A serine at the start of a helix marks this site, in the position where carrier domains typically bear their phosphopantetheine arm. The target is a carrier domain-containing protein from Cystobacterineae, and the binder is a 73-residue minibinder.

Target sequence: MITMGTQAEKAGAANEVVDKLRQVVLEVLKLDISPRELSGDTNLYELGLESLNVVVLLTSIEKAFDIVIDVEDLSADLFSRWDDLAAFVESKVNGR

Starting binder: SPSEELREKIEEFKELLIRNEKQMKKLYEMLQAEGVPPKEAEKMMKLMMFFQNLQIYEAAQEIADAAEDDDDQ

Predicted starting complex, target first:
């Protein structure tokens, strides 16, 4: 029996967003870790995110992705889980 | 002890306020040195204020929690 299912569309564009976001975060926070360490439940506050470099990070994300991030978009939880930050940026990229 | 914890949280709060003031001054000086346009500079300062206010809220909650544990009046 030969089974031919509907192929799911590749999530290549989403992977490109996440990979680019990793590079921005590593550069801004001056992290000497593998990009794969930025995944899942990774908490950016534990990696040194604070009030000055978060401003640099957010503006670097805006420039890298050509998106607008407003104060109204933000919450404390946004940076406590990598997946939440990635989803936020993806949402902004897709809705511009 | 609860009394010692409360004093420590209050001191940490004072240190946070001092650090936040220095960081805002540093951001302002960076924006001036780089010639950042006024609207962009205002947004960056508002972003820093948002995160500093989150830190202040959390520190105040820690003080309130420590005060609830402290029977010493």
């Amino acid at each position: 029996m030969i089974t031919m299912g509907t192929q799911a569309e590749k999530a290549g564009a989403a992977n490109e967003v996440v990979d680019k976001l990793r590079q921005v975060v590593l550069e801004v926070l001056k992290l000497d870790i593998s990009p794969r360490e930025l995944s899942g439940d990774t908490n950016l506050y534990e990696l040194g995110l604070e009030s000055l470099n978060v401003v640099v990070l957010l503006t670097s994300i805006e420039k890298a992705f050509d998106i607008v991030i407003d104060v109204e978009d933000l919450s404390a939880d946004l940076f406590s889980r990598w997946d939440d930050l990635a989803a936020f940026v993806e949402s902004k990229v897709n809705g511009r | 002890s609860p009394s010692e914890e409360l004093r420590e949280k209050i001191e940490e709060f004072k240190e946070l306020l001092i650090r936040n003031e220095k960081q805002m001054k540093k951001l302002y000086e960076m924006l001036q040195a780089e010639g950042v346009p006024p609207k962009e500079a205002e947004k960056m300062m508002k972003l820093m204020m948002f995160f500093q206010n989150l830190q202040i809220y959390e520190a105040a909650q820690e003080i309130a929690d420590a005060a609830e544990d402290d029977d010493d009046q």

All structures and outcomes here come from computational prediction, and none has been confirmed by experiment.

That serine is the target's Ser51, flanked by Glu50 and Leu52. The binder's first helix meets this end of the site, while its second lies across the target's Val55 and Leu58, reaching Glu62 and the stretch from Ile69 to Phe79. Each variant is compared with the working design, the best so far, which changes only when a variant outranks it.

## Met44→Tyr

The binder's Met44, on the second helix, rests against the target's Val55 and Thr59. With tyrosine there, the variant ranks worse. The ring keeps both partners, so contacts alone do not explain the drop, but a rigid ring may fit this surface less well than a flexible chain.

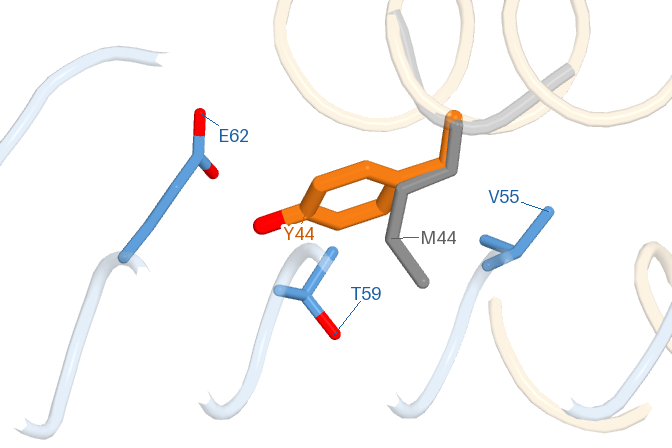
Met44→Tyr beside the target's Val55, Thr59 and Glu62, with the old side chain gray, the new one orange and target residues blue. Each close-up shows one of several predicted models, with close polar atoms joined by dashes; the description keeps to bonds found in a majority of the models.

## Lys46→Leu + Gln55→His

Both binder residues are peripheral, Lys46 grazing the target's Val71 and Gln55 its Ser51. The pair is predicted to impair binding severely. No reliable docked arrangement emerges, and such light original contacts say little about why, or about which substitution is responsible.

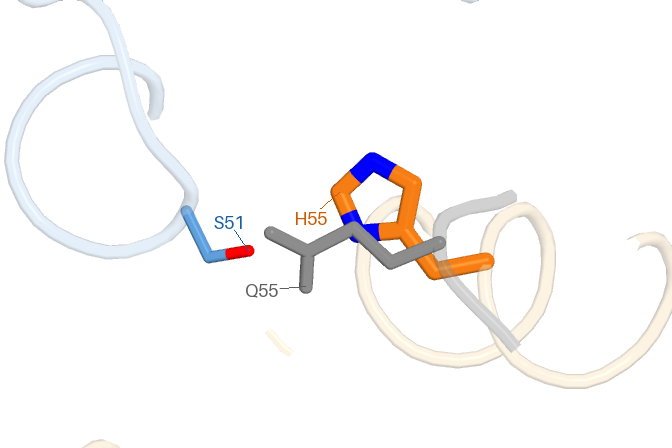
Gln55→His near the target's Ser51.

## Met48→Asn

The binder's Met48 lies against the target's Ser51 and Leu52. The asparagine variant is expected to be a weaker binder. It hydrogen-bonds to the Ser51 backbone but gives up the packing, and the binder's Phe51 loses the target's Leu58. One polar bond probably cannot replace a well-fitted nonpolar chain.

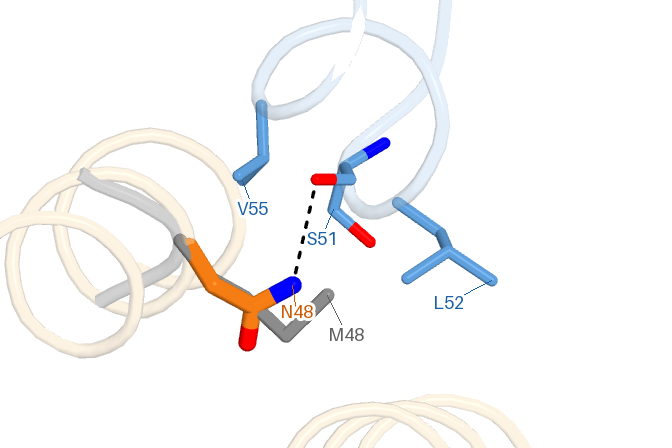
Met48→Asn with the target's Ser51, Leu52 and Val55.

## Leu47→Arg + Phe50→Val

The binder's Leu47 contacts the target's Leu58 and Val71, and its Phe50 covers the target's Val71, Leu74 and Ser75. Together the substitutions rank worse. Valine keeps only Val71. Arginine keeps Leu58 and reaches the target's Glu62 and Ile69 backbone, while the binder's Lys43 loses its own bond to that backbone. Either change could account for the result.

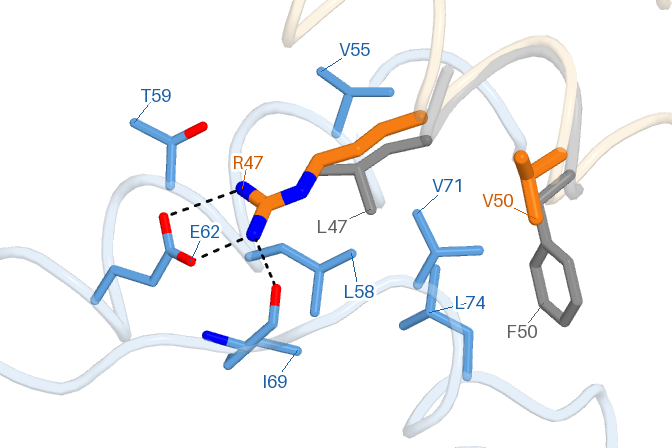
Leu47→Arg + Phe50→Val with the target's Leu58, Glu62, Ile69, Val71 and Leu74.

## Lys43→Arg + Met44→Trp

The binder's Lys43 forms a salt bridge with the target's Glu62 and a hydrogen bond to its Ile69 backbone, and Met44 sits on the target's Val55 and Thr59. This variant ranks far worse and cannot be placed with confidence. Tryptophan's bulk is a plausible cause, given the tyrosine result, though the arginine may contribute.

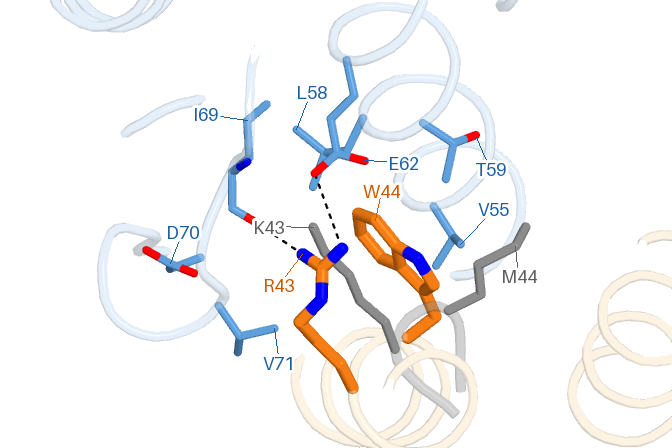
Lys43→Arg + Met44→Trp with the target's Val55, Thr59, Glu62 and Ile69.

## Gln23→Tyr

On the binder's first helix, Gln23 hydrogen-bonds to the target's Glu50 and Ser51. Tyrosine here is predicted to be harmful. It leans on the target's Glu50 and Leu52 but makes neither bond, suggesting that this polar corner needs a partner able to reach its hydrogen-bonding groups.

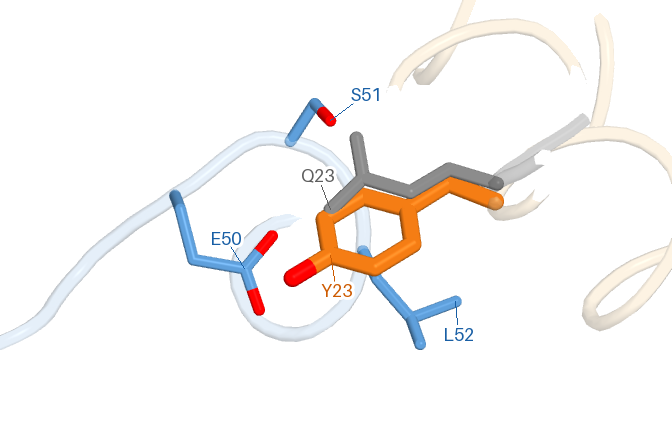
Gln23→Tyr with the target's Glu50, Ser51 and Leu52.

## Met48→Tyr

This substitution puts a ring where the binder's Met48 meets the target's Ser51 and Leu52. It ranks worse, and the model settles on no dependable arrangement. With asparagine also losing ground, the position seems to prefer methionine's combination of nonpolar surface and flexibility.

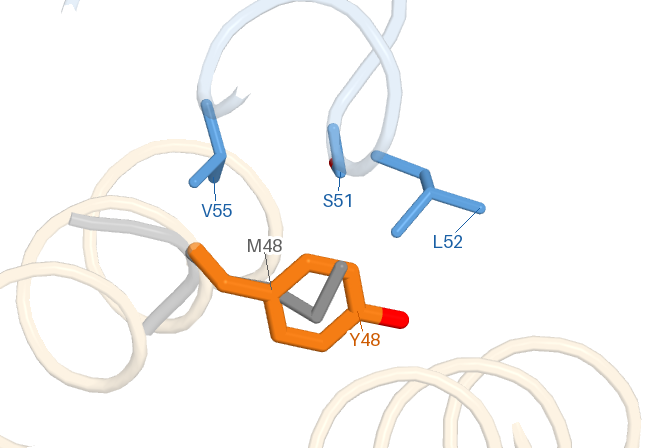
Met48→Tyr with the target's Ser51, Leu52 and Val55.

## Lys26→Tyr

The binder's Lys26, on the first helix, leans on the target's Leu52. The substitution is predicted to be harmless, with no real gain, so lysine stays. Tyrosine makes the same contact, which presumably needs only some nonpolar surface, whether from a ring or from lysine's hydrocarbon stem.

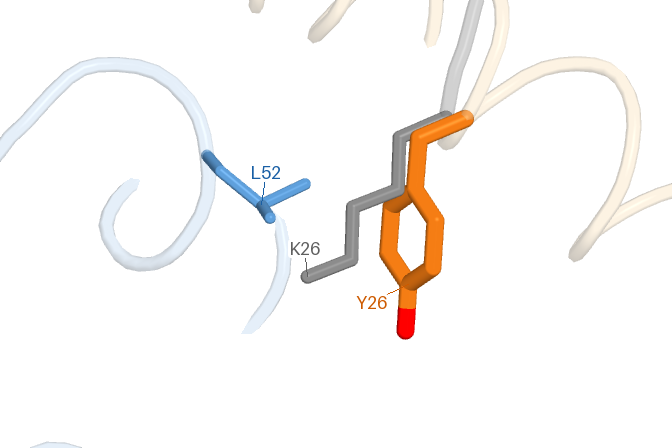
Lys26→Tyr against the target's Leu52.

## Phe51→Pro

The binder's Phe51 nestles among the target's Val54, Leu58, Leu74 and Phe79. The proline variant is expected to be a much weaker binder, and no credible docking is found. Proline removes the ring from this hydrophobic pocket and lacks the backbone NH a helix needs, so both packing and fold may suffer.

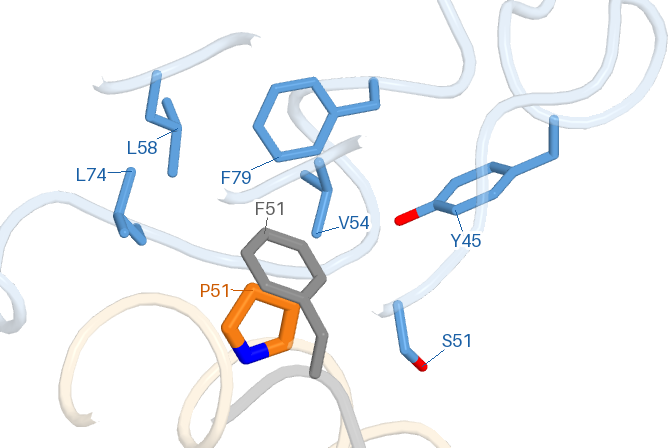
Phe51→Pro with the target's Tyr45, Val54, Leu58, Leu74 and Phe79.

## Glu58→Leu

The binder's Glu58, farther along the second helix, has no consistent contact with the target. Leucine is predicted to improve binding, and this variant becomes the working design. The new residue has no steady partner either, but the binder's Gln23 gains contacts with the target's Glu50 and Leu52 backbone, and the binder's Gln52 bonds to the target's Ser51. The benefit may be indirect, through a small shift in how the helices sit.

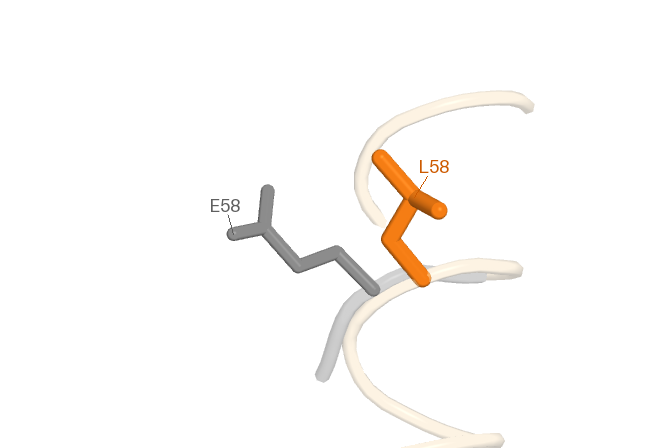
Glu58→Leu, with no target residue near enough to draw.

## Met44→Leu

In the updated design, the binder's Met44 still spans the target's Val55 and Thr59. Leucine ranks far worse. It holds Val55 but loses Thr59, probably because it is shorter and branched. Considering the aromatic variants too, methionine seems to offer reach without bulk.

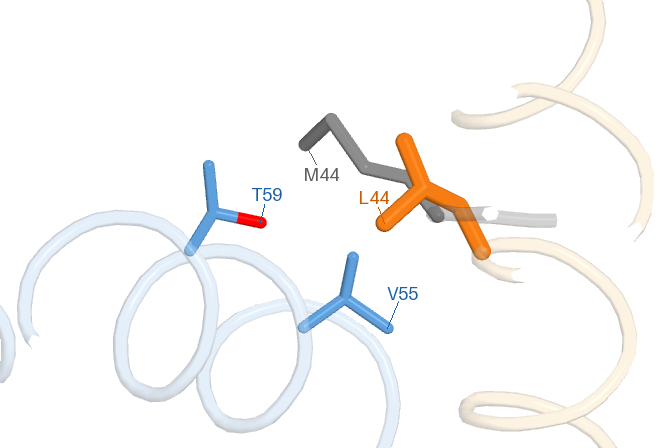
Met44→Leu with the target's Val55 and Thr59.

## Phe50→Val

The binder's Phe50 now touches the target's Val71 and Leu74. On its own, valine ranks better and is carried forward. It keeps both contacts, and the binder's Leu47, Met48 and Phe51 gain the target's Leu74, Val55 and Leu49, respectively. The smaller side chain may let the helix settle closer. This points to arginine as the liability in the earlier pairing, although the background has since changed.

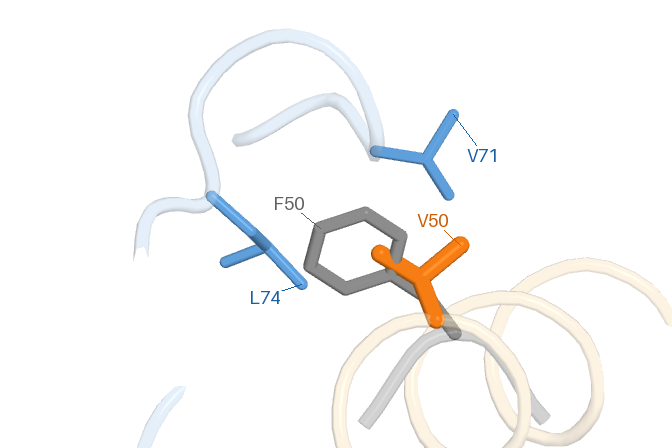
Phe50→Val with the target's Val71 and Leu74.

## Glu40→Trp + Leu54→Met

The binder's Glu40 only brushes the target's Lys63, while its Leu54 lies on the target's Leu74 and Ser75. The combination is predicted to impair binding. Tryptophan skims the target's Glu62, methionine adds the target's Ala76, and the binder's Arg19 forms a salt bridge with the target's Glu50. These added contacts leave the decline unexplained.

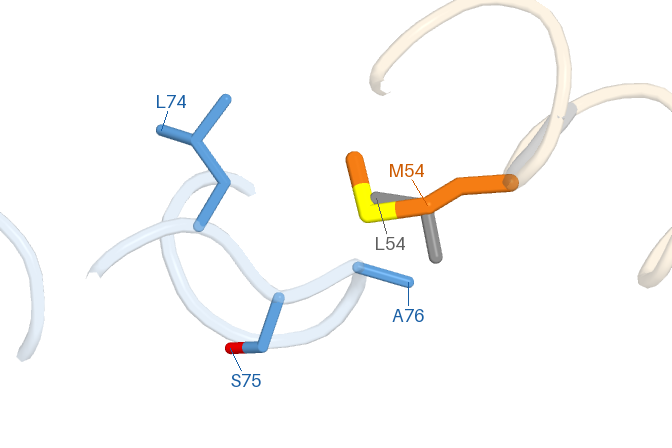
Leu54→Met with the target's Leu74, Ser75 and Ala76.

## Leu47→Arg + Glu62→Gln

The binder's Leu47 here contacts the target's Val71 and Leu74, and the binder's own Glu62 has no lasting partner across the interface. The variant ranks much worse. Arginine abandons both nonpolar contacts for the target's Glu62 and Ile69 backbone, and the binder's Lys43 again loses its backbone bond. Glutamine makes no steady contact, so arginine is the likelier cause, though it is not isolated.

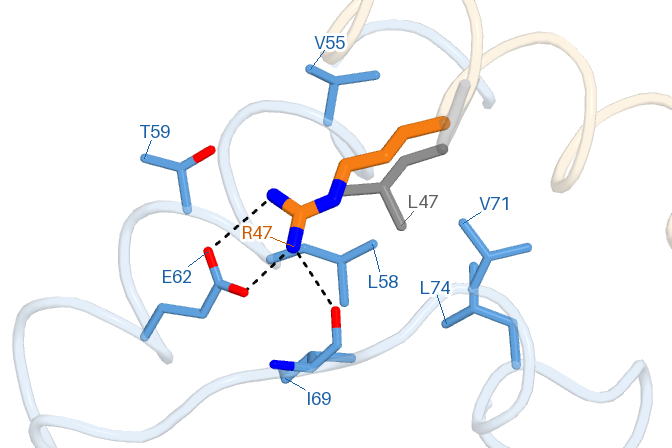
Leu47→Arg with the target's Glu62, Ile69, Val71 and Leu74.

## Gln23→Glu + Lys43→Glu

The binder's Gln23 engages the target's Glu50, Ser51 and Leu52, and its Lys43 holds the target's Glu62 and Ile69 backbone. A much weaker binder is expected from this pair. Glu23 retains bonds to Ser51 and Leu52 but puts negative charge beside Glu50, while Glu43 loses both partners. Repulsion from the target's glutamates is plausible at either position.

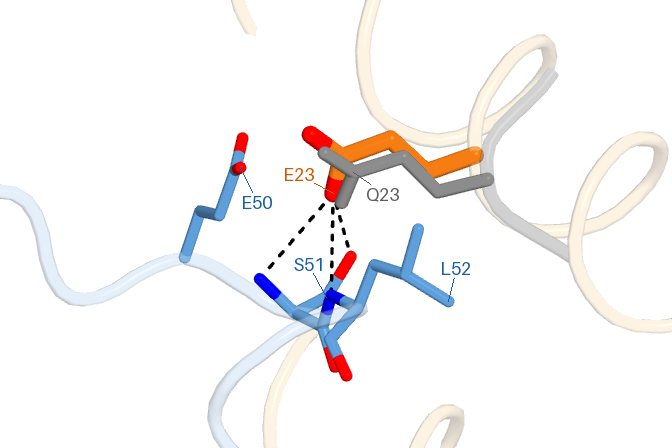
Gln23→Glu with the target's Glu50, Ser51 and Leu52.

## Ala41→Ile

The binder's Ala41, on the second helix, makes no regular contact with the target. Isoleucine ranks worse. It finds no partner either, yet the binder's Gln23 loses its bond to the target's Leu52 backbone and its Leu47 loses the target's Leu74. The larger, β-branched residue may disturb the binder's own packing.

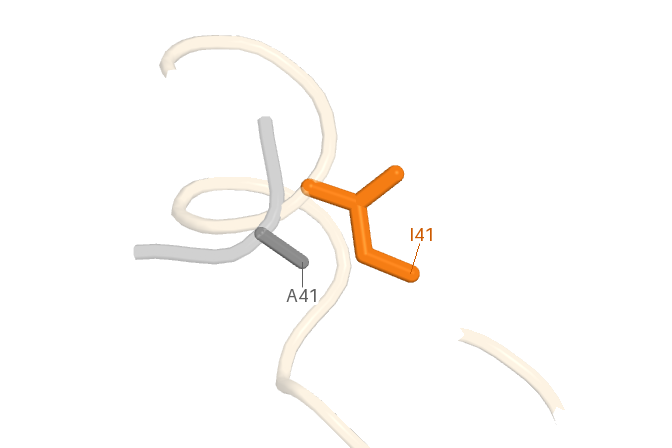
Ala41→Ile, with no target residue within drawing range.

## Lys43→Pro

This time the binder's Lys43, partner of the target's Glu62 and Ile69 backbone, changes alone. The substitution is predicted to be harmful. Both interactions disappear, along with the contact between the binder's Leu47 and the target's Leu74. Losing that polar anchor probably matters, though proline may also strain the helix.

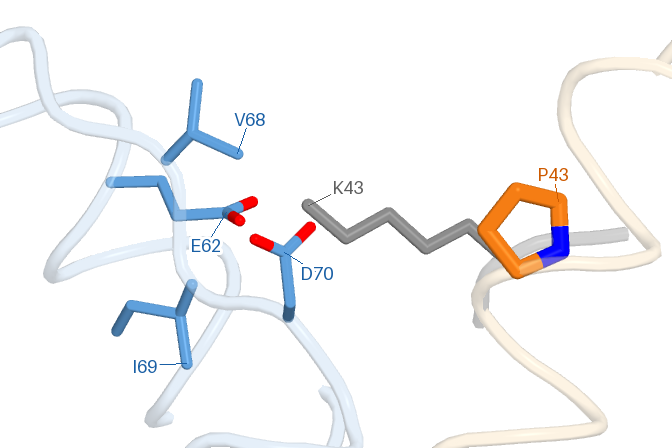
Lys43→Pro with the target's Glu62, Val68, Ile69 and Asp70.

## Gln23→His + Leu54→Ile

The binder's Gln23 bonds to the target's Glu50, Ser51 and Leu52, and its Leu54 rests on the target's Leu74 and Ser75. The pair is predicted to be helpful, and both enter the working design. Histidine keeps the bonds to Glu50 and Ser51 that tyrosine lost, without glutamate's negative charge, though the backbone bonds go. Isoleucine adds the target's Ala76, and the binder's Asn20 now bonds to the target's Ser51. Neither substitution can take the credit alone, and methionine also reached Ala76 in a variant that lost ground.

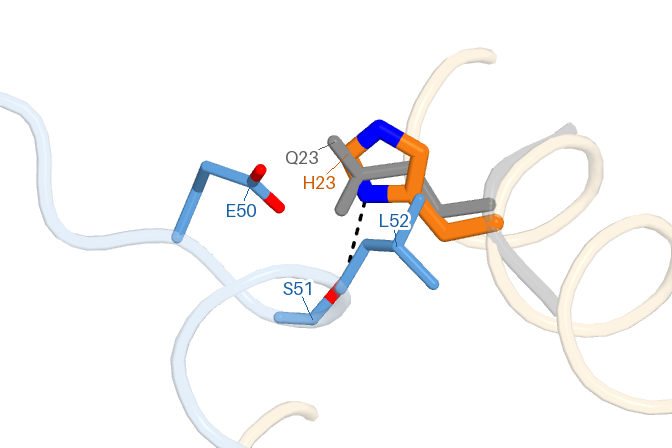
Gln23→His with the target's Glu50, Ser51 and Leu52.

## Leu47→Arg

The binder's Leu47 now fits among the target's Leu58, Val71 and Leu74. Arginine by itself ranks far worse. It keeps only Leu58 of these and turns to the target's Glu62 and Ile69 backbone. As in both earlier variants with Arg47, the binder's Lys43 loses the target's Ile69 and its Met44 loses the target's Thr59. The new salt bridge apparently competes for partners already served, at the expense of hydrophobic packing.

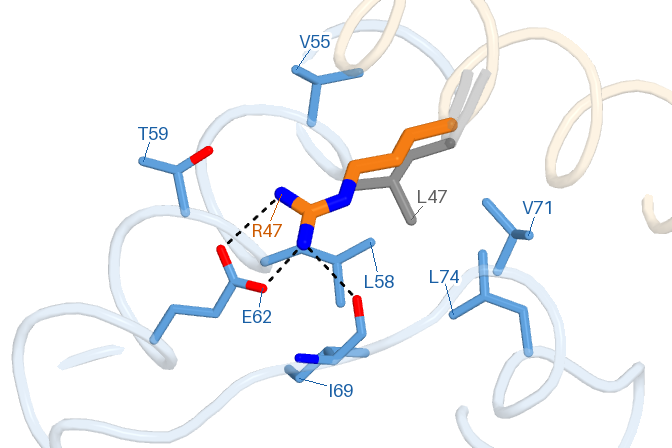
Leu47→Arg with the target's Leu58, Thr59, Glu62, Ile69, Val71 and Leu74.

## The final design

The best design overall carries Gln23→His + Phe50→Val + Leu54→Ile + Glu58→Leu. It ranks far better than the start, and its interface is predicted with confidence.

Final binder: SPSEELREKIEEFKELLIRNEKHMKKLYEMLQAEGVPPKEAEKMMKLMMVFQNIQIYLAAQEIADAAEDDDDQ

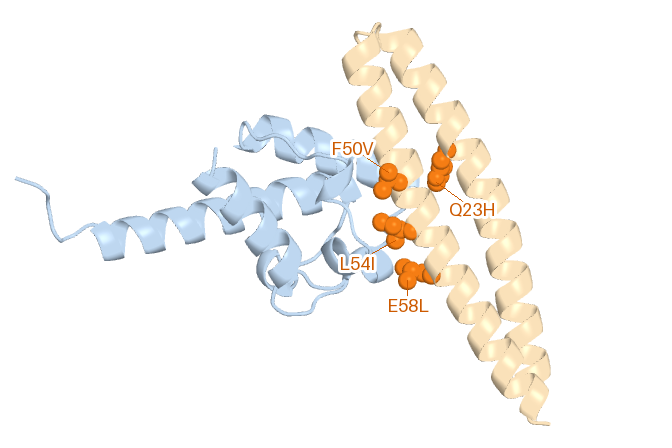
The whole final complex, with the target pale blue, the binder pale orange and the side chains that differ from the start as orange spheres.

## What the target wants

The predictions favor a hydrophobic center on the binder's second helix. Phe51 supplies an aromatic ring near the target's Tyr45, Leu49, Val54 and Phe79, and Leu47 covers the target's Leu58, Val71 and Leu74. Flexible methionines at binder positions 44 and 48 suit the target surface from Ser51 to Thr59. A small valine at binder position 50 is preferred to phenylalanine, and the binder's Ile54 and Leu58 extend the nonpolar face to the target's Ala76.

At the edges, the predictions favor lysine at binder position 43, for the target's Glu62 and Ile69 backbone, and histidine or glutamine at 23, for its Glu50 and Ser51. The binder's Asn20 and Gln52 also bond to that serine, and position 26 accepts lysine or tyrosine.

The predictions argue against arginine at binder position 47, rings or leucine at 44, asparagine or tyrosine at 48, acidic residues facing the target's glutamates, and proline in the binding helix. An added salt bridge or hydrogen bond appears to be a poor trade here when it displaces good nonpolar packing.